# Fitting a helical minibinder to a Gp49-like protein

The target is the phage-derived Gp49-like protein (DUF891) from Eubacteriales: MLLKQIYTYCNESGVSQVLEFLKHSDDKIKKKFKYQLNILVAENRILCEPHVKHFIIERYRMFYEFRIKISKKIVRIIFCERDDNIVLLHAFYKHDKRDTEKALECALKIYEHLENDSLLPFQYLCEVMLK

The starting binder has 77 residues: QEEMTEEERKERMDVLLMRHLKKAQSRLHKEERKMREKLKQKIGGPSESDIEEFRRRMRALFYEILEEAQKAAKAAQ

The two are predicted to dock like this:
Amino acid sequence: MLLKQIYTYCNESGVSQVLEFLKHSDDKIKKKFKYQLNILVAENRILCEPHVKHFIIERYRMFYEFRIKISKKIVRIIFCERDDNIVLLHAFYKHDKRDTEKALECALKIYEHLENDSLLPFQYLCEVMLK
Amino acid sequence: QEEMTEEERKERMDVLLMRHLKKAQSRLHKEERKMREKLKQKIGGPSESDIEEFRRRMRALFYEILEEAQKAAKAAQ
Repeated sequence: MLLKQIYTYCNESGVSQVLEFLKHSDDKIKKKFKYQLNILVAENRILCEPHVKHFIIERYRMFYEFRIKISKKIVRIIFCERDDNIVLLHAFYKHDKRDTEKALECALKIYEHLENDSLLPFQYLCEVMLK
Repeated sequence: QEEMTEEERKERMDVLLMRHLKKAQSRLHKEERKMREKLKQKIGGPSESDIEEFRRRMRALFYEILEEAQKAAKAAQ
């Protein structure tokens, strides 16, 4: 896991749902996410439980979930792996199990047509747009 | 545009920056692939200094493209 980069999916208009979600989230959520991201990049390894979950149901086995909790808010970020890199797909607030199912279906639609030309480097975008 | 809030100006700038970055993303992906191919050829794999240089060059290229995007966005206003 020597050179792992973190990308975010962007639609045809250049919009990253994950980036937009975090831009409009509380400062505490932004700070905790930046901290966890820095650990992942700096230690050149994937975080394990309890911070990351790997889905085991066949339909969603390609997906992982970043898990962030701040006070009363539960944030989840669905991601997959591609060419030894991490690709962030969809972020959401979790209130119940239906939220997770909806998010996984959104991620699946993105994943089925995922191409390199839709990926932008998230770790640097984070520095510029999540201040 | 004189009536725009500071928040609205920032959001408009972010949109313009993301559009430029998306147009230029192939430059980032090509450079990453090039560096990974060179490092895969090294016996014993990349060193810590190789990893730092990889990250430094990827970051430098990103900010170069960002500066271009900022100039393009100002010219469009």

The binder's first helix runs from target Lys23 and Met129, past the target's Glu12 loop and Leu119–Pro121 strand, to target Tyr7, Asn85 and Leu3. Its second helix returns from target Leu3 toward target Tyr124 and Val128.

All structures and binding outcomes here are computed, not measured. Each design alters the baseline, the best binder so far, and its swaps are kept only if it comes out ahead. Residues belong to the binder unless identified as the target's.

## Helix 1 along the target's strands and loops

Gln25 rests against target Asp117 and Leu120, while His29 touches target Tyr7 and hydrogen-bonds to the target backbone at Asn116 and Leu119. What does Gln25→Glu/His29→Ser do?

Predicted binding is weaker. Glu25 only grazes the target, and Ser29 makes no lasting contact. Serine is probably too short to replace histidine's bonds, and glutamate may be unwelcome near the acidic target Asp117.

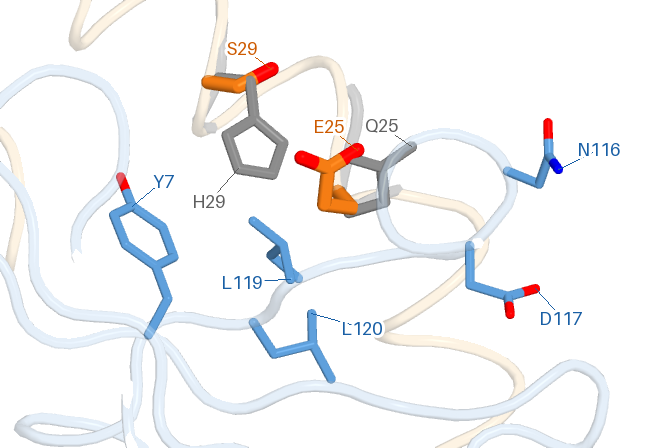
Gln25→Glu/His29→Ser, with old side chains in gray, new ones in orange, and target Tyr7, Asn116, Asp117, Leu119 and Leu120 in blue. Each close-up shows one of several predicted models, with close polar atoms joined by dashes; a bond that most other predictions lack is treated as absent in the text.

Lys22 meets target Glu12 and the backbone of target Asp117, and Glu32 hydrogen-bonds to target Tyr7 and Asn85. What if Lys22→Glu/Glu32→Lys reverses both charges?

The design comes out far behind in the prediction, with no reliable placement on the target. Glu22 might repel the nearby acids, and Lys32 cannot accept hydrogen bonds as glutamate does, but there are no contacts to confirm either explanation.

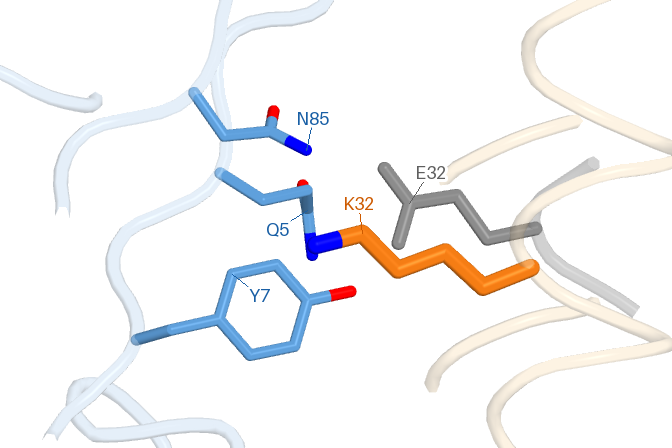
Glu32→Lys, laid onto the earlier design's pose beside target Gln5, Tyr7 and Asn85.

Asp14 forms a salt bridge with target Lys23, Met18 nestles among target Leu19, Leu120, Leu125 and Met129, and Lys22 lies against target Glu12. How does the conservative set Asp14→Glu/Met18→Ile/Lys22→Arg fare?

It underperforms in silico. Glu14 keeps the bridge, Ile18 trades the leucines for target Cys10 and Gly14, and Arg22 adds backbone bonds and a salt bridge to target Asp117. These contacts do not readily explain the decline.

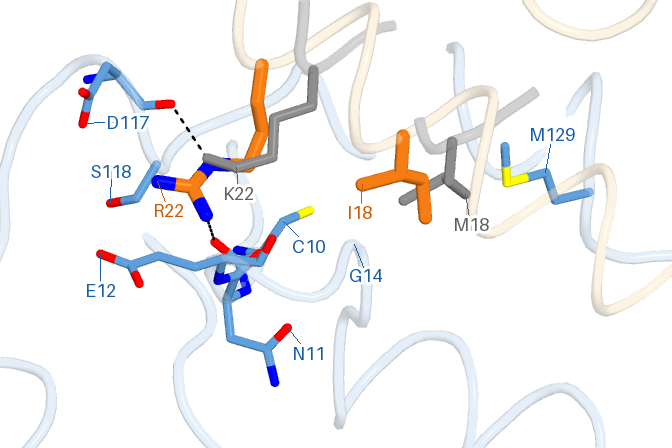
Lys22→Arg/Met18→Ile near target Cys10, Glu12, Asp117 and Met129.

## Both helices near the target's N-terminus

Glu32 bonds to target Tyr7 and Asn85, Arg55 reaches the backbone of target Val41, and Arg59 pairs with target Glu127. What follows from Glu32→Asn/Arg55→Ser/Arg59→Val?

Predicted affinity falls sharply, and no trustworthy complex emerges. The shorter, neutral side chains may fail to reach their partners. Both designs that alter Glu32 lack a dependable pose, which suggests it matters, though neither isolates it.

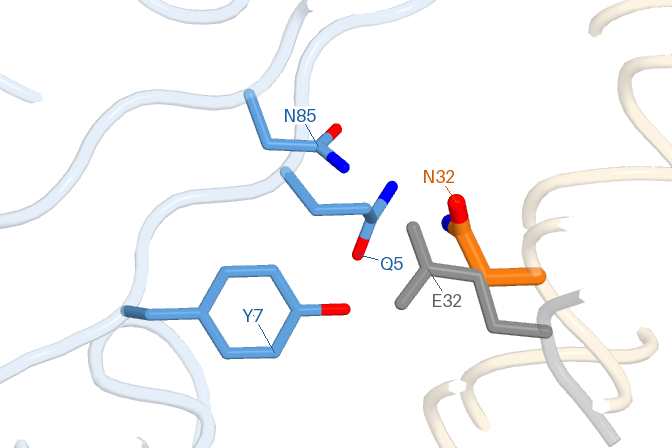
Glu32→Asn beside target Gln5, Tyr7 and Asn85.

Arg36 hydrogen-bonds to target Asn85 and the backbone of target Leu3, whereas Met58 only brushes target Gln5 and Tyr124. Where does Arg36→Lys/Met58→His land?

It comes out ahead in the prediction and becomes the baseline. Lys36 preserves arginine's contacts, and His58 hydrogen-bonds to target Gln5, Tyr7 and Tyr124. A ring that both donates and accepts hydrogen bonds plausibly suits this polar patch, although either swap could contribute. Elsewhere, Lys22 shifts to the backbone of target Asn11.

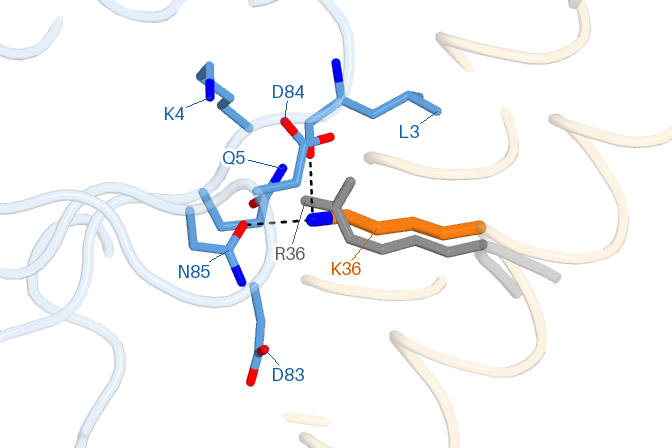
Arg36→Lys near target Leu3, Asp84 and Asn85.

In this baseline, Asp14 pairs with target Lys23, Lys36 bonds to target Leu3 and Asn85, and Phe54 covers target Leu3 and Gln5. What comes of Asp14→Phe/Lys36→Tyr/Phe54→Leu?

Predicted binding is much weaker. Phe14 spreads over target Leu19, Glu20, Lys23 and Met129, but Tyr36 loses lysine's bonds and Leu54 misses target Gln5. Glu32 also lets go of target Asn85, so the polar network at this end may be loosening.

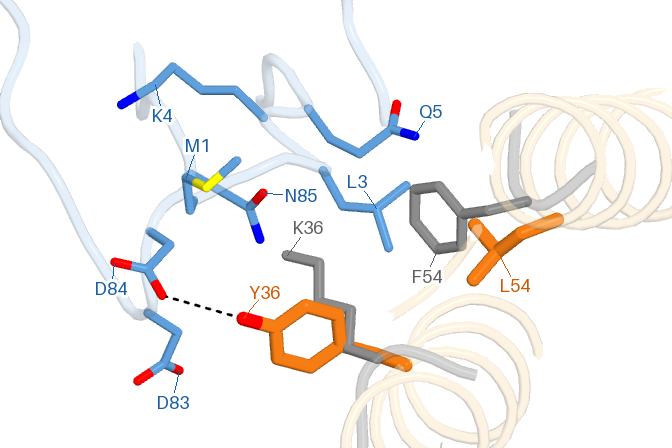
Lys36→Tyr/Phe54→Leu near target Met1, Leu3, Gln5 and Asn85.

Lys22 contacts target Asn11 and Ser118, Phe54 lies on target Leu3 and Gln5, and Leu66 meets target Val128. How does the binder respond to Lys22→Arg/Phe54→Tyr/Leu66→Val?

It underperforms by a wide margin in silico. Arg22 adds a bond to the backbone of target Cys10, and Val66 keeps its partner. However, Tyr54 no longer reaches target Gln5, and hydrogen bonds vanish from His58 to target Gln5 and from Lys36 to target Leu3. The added hydroxyl may disturb this corner.

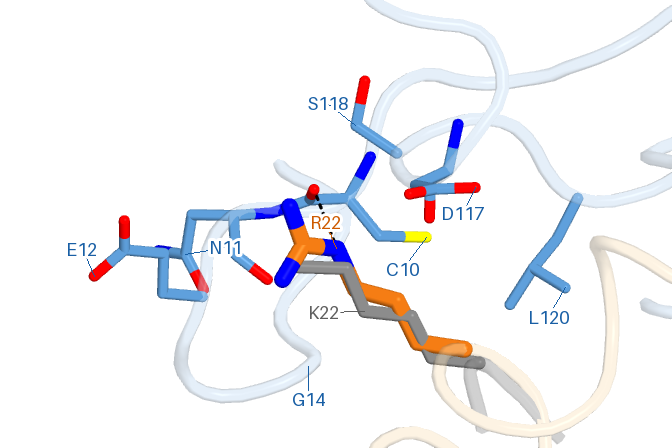
Lys22→Arg beside target Cys10, Asn11, Glu12 and Ser118.

Lys36 bonds to target Leu3 and Asn85, while Tyr63 bonds to target Glu127 and leans on target Tyr124 and Val128. What happens with Lys36→Leu/Tyr63→Leu?

Predicted affinity falls steeply. Leu36 merely skims target Leu3, and Leu63 finds no stable partner. Both positions probably benefit from reach and a polar tip, which leucine lacks.

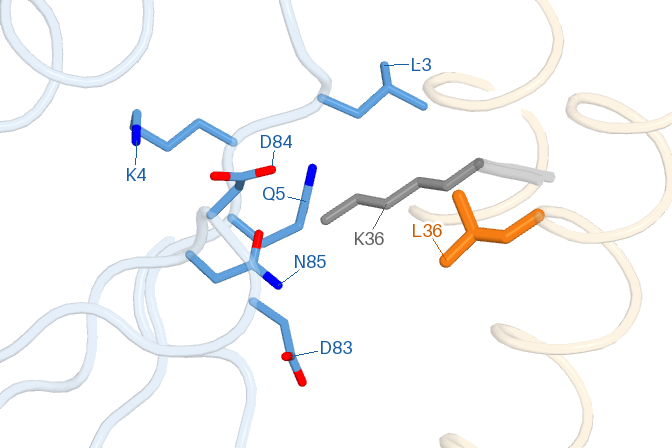
Lys36→Leu near target Leu3, Asp84 and Asn85.

## The target's Cys10–Gly14 loop and its surroundings

Lys22 donates a hydrogen bond to the backbone of target Asn11, and Phe54 spans target Leu3 and Gln5. What do the branched side chains of Lys22→Ile/Phe54→Thr bring?

This design comes out behind in the prediction. Ile22 touches target Cys10, Ser118 and Leu120 but cannot make lysine's bond. Thr54 hardly reaches target Leu3, and His58 again loses its bond to target Gln5, hinting that phenylalanine helps organize its neighbors.

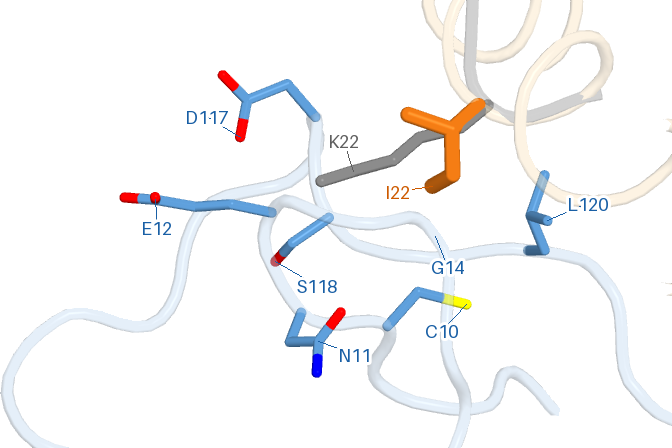
Lys22→Ile beside target Cys10, Asn11, Ser118 and Leu120.

Met18 sits against target Gly14, Met129 and the leucine cluster, while Lys40 has only glancing contact with target Asp84. Which way does Met18→Arg/Lys40→His move things?

Predicted binding weakens. Arg18 gains a salt bridge to target Glu20, but it leaves the leucines and approaches the positive target Lys23. His40 stays peripheral. Repulsion and lost nonpolar contact may outweigh the new bridge.

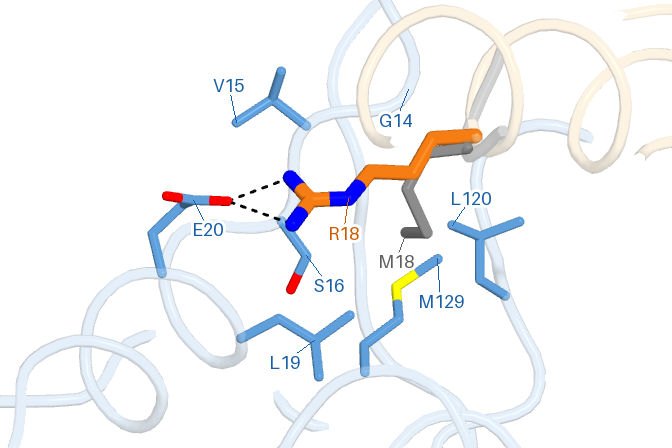
Met18→Arg near target Gly14, Leu19, Glu20 and Met129.

With Lys22 still at target Asn11 and Ser118, and Phe54 at target Leu3 and Gln5, what does Lys22→Arg/Phe54→Met yield?

The pair underperforms in silico. Arg22 engages the target loop broadly, bonding to its backbone at Cys10 and Asn11. Met54 holds only target Leu3, while Leu39, Ile51 and His58 all lose interactions nearby. A flexible chain may support this region less well than a flat ring.

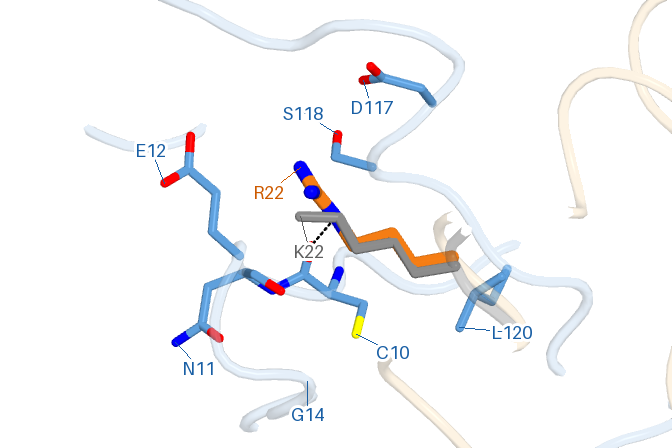
Lys22→Arg among target Cys10, Asn11, Glu12, Asp117 and Ser118.

Met18 contacts the target's leucine cluster, Lys22 bonds to target Asn11, and Gln25 now bonds to the target backbone at Asn116 and Asp117. What is the effect of Met18→Ile/Lys22→Arg/Gln25→Ala?

Predicted affinity rises, and all three swaps enter the baseline. Ile18 meets target Cys10, Gly14 and Met129, Arg22 bonds to the backbone of target Cys10, and Ala25 touches target Asp117. Lys10 and Arg19 pick up contacts with target Met129 and Ser13, respectively.

Ile18 and Arg22 fell behind earlier, alongside Glu14 and Gln25. Perhaps the small alanine lets them settle against the loop, but the baselines also differ, so it cannot take sole credit.

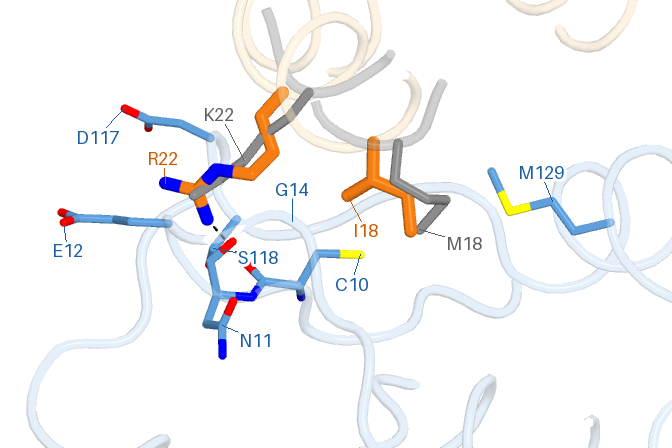
Met18→Ile/Lys22→Arg near target Cys10, Gly14, Ser118 and Met129.

Glu11 and Asp14 both form salt bridges with target Lys23, and Glu11 also lies near the like-charged target Glu20. What results when Glu11→Gln/Asp14→Gly removes both charges?

Predicted binding is about the same, so the baseline stays. Gln11 hydrogen-bonds to target Lys23, Gly14 makes little contact, and Leu17 slips off target Met129. The bridges may contribute little, or reduced repulsion may offset their loss.

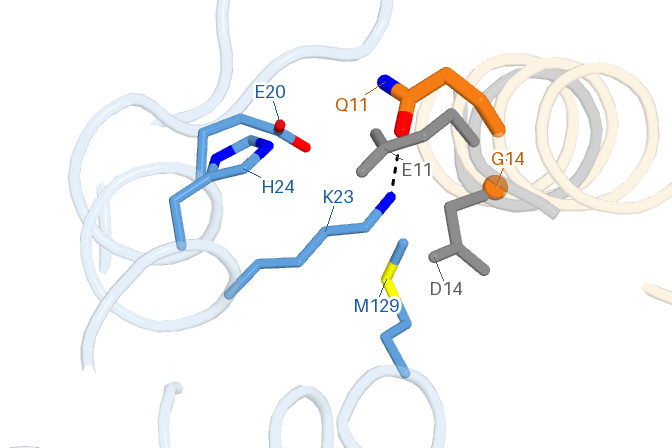
Asp14→Gly/Glu11→Gln beside target Glu20, Lys23, His24 and Met129.

Arg22 lines the target's Cys10 loop, His29 bonds to target Asn116 and Leu119, and Leu39 touches target Leu3. How does Arg22→Trp/His29→Ser/Leu39→Phe compare?

In the prediction, it ends up far behind. Trp22 bonds to the backbone of target Asp117 instead of target Cys10, Phe39 retains target Leu3, and Ser29 scarcely reaches target Tyr7. Losing histidine's backbone bonds is again a plausible cost, though the bulkier rings may share responsibility.

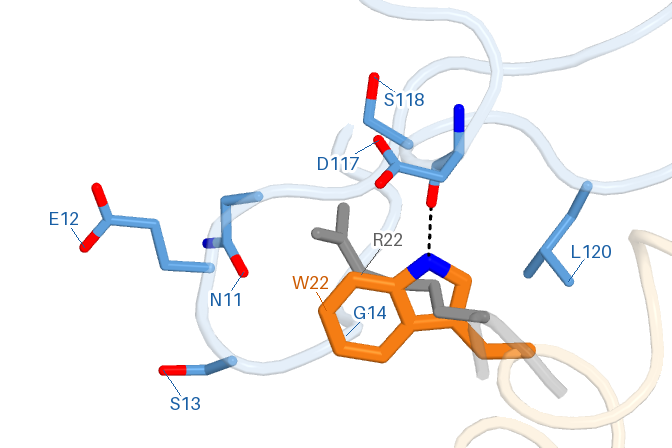
Arg22→Trp near target Glu12, Gly14, Asp117 and Leu120.

Ile18 touches target Cys10, Gly14 and Met129, Arg19 lies along target Ser13 and Gly14, and Phe54 covers target Leu3 and Gln5. What about Ile18→Tyr/Arg19→Asn/Phe54→Met?

There is a large fall in predicted affinity. Tyr18 misses target Cys10, Asn19 has no consistent partner, and Met54 again misses target Gln5. Thinning the contacts at separate patches may compound the damage.

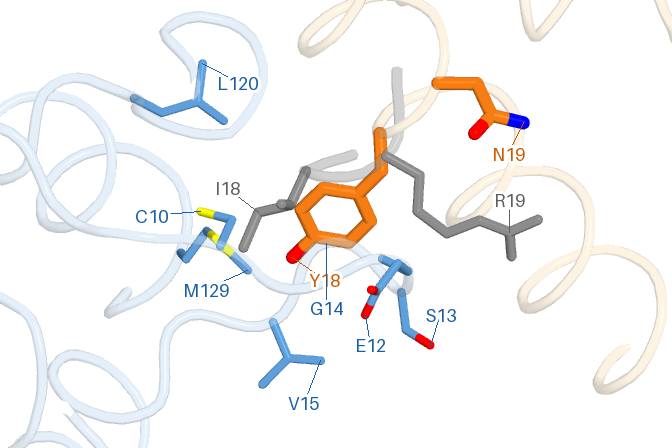
Ile18→Tyr/Arg19→Asn beside target Cys10, Ser13, Gly14 and Met129.

## The rims of the interface

Glu11 sits near target Glu20 and Lys23, and Arg55 now hydrogen-bonds to the backbone of target Leu2. What does the charge-preserving Glu11→Asp/Arg55→Lys do?

It runs roughly level in silico and is not kept. Asp11 has the same attraction and repulsion as before, while Lys55 only brushes target Leu2 and Tyr124. Arginine's backbone bond therefore seems dispensable here.

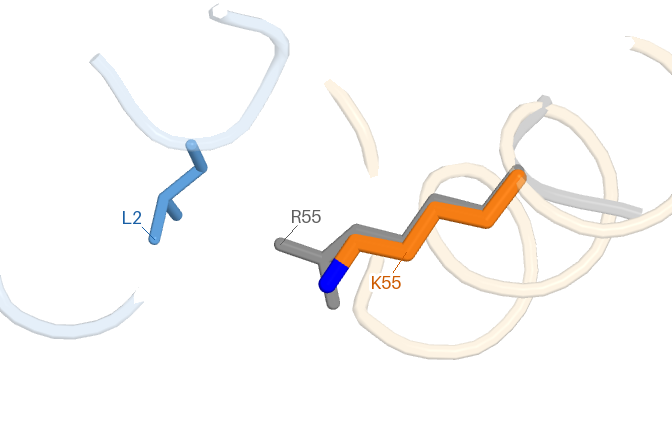
Arg55→Lys beside target Leu2.

Leu17 rests on target Met129, and Arg55 still bonds to target Leu2. Where does Leu17→Phe/Arg55→Ala leave the binder?

Predicted binding is weaker. Phe17 makes only faint contact with target Met129, as does Ala55 with target Tyr124. Both original contacts have been lost before without evident cost, so their absence is an incomplete explanation. His58 also loses its bond to target Gln5, which may matter more.

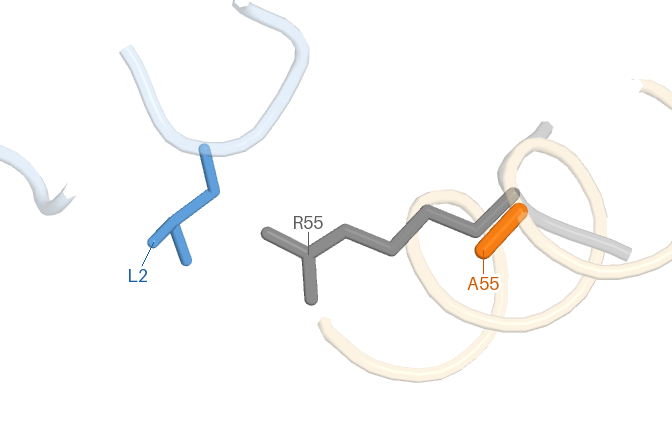
Arg55→Ala beside target Leu2.

## The whole interface

The best design overall carries Met18→Ile/Lys22→Arg/Gln25→Ala/Arg36→Lys/Met58→His. It outperforms the start in silico, and its interface is modelled with confidence.

Its sequence is: QEEMTEEERKERMDVLLIRHLRKAASRLHKEERKMKEKLKQKIGGPSESDIEEFRRRHRALFYEILEEAQKAAKAAQ

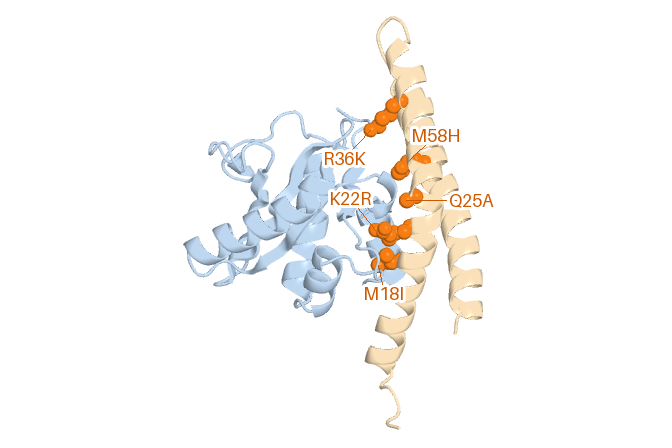
The final complex, with the target pale blue, the binder pale orange, and side chains that differ from the start as orange spheres.

The predictions favor a polar network flanked by nonpolar contact. His29 bonds to the target backbone at Asn116 and Leu119, while Glu32, Lys36 and His58 together engage target Leu3, Gln5, Tyr7, Asn85 and Tyr124. Phe54 appears to support this network, since every design replacing it falls behind. Arg59 and Tyr63 supply long, polar partners for target Glu127, and Leu21, Leu28, Phe62 and Leu66 cover the hydrophobic surface between target Leu120 and Val128.

Near the target's Cys10 loop, the predictions favor branched Ile18, long and positive Arg22 and small Ala25 as a set. They are more permissive at binder positions 11 and 14, and accept lysine at 55.

They disfavor designs with serine at binder position 29, no glutamate at 32, leucine or tyrosine at 36, leucine at 63, or arginine at 18 beside target Lys23. Because every design combines swaps, these preferences for individual positions remain inferences.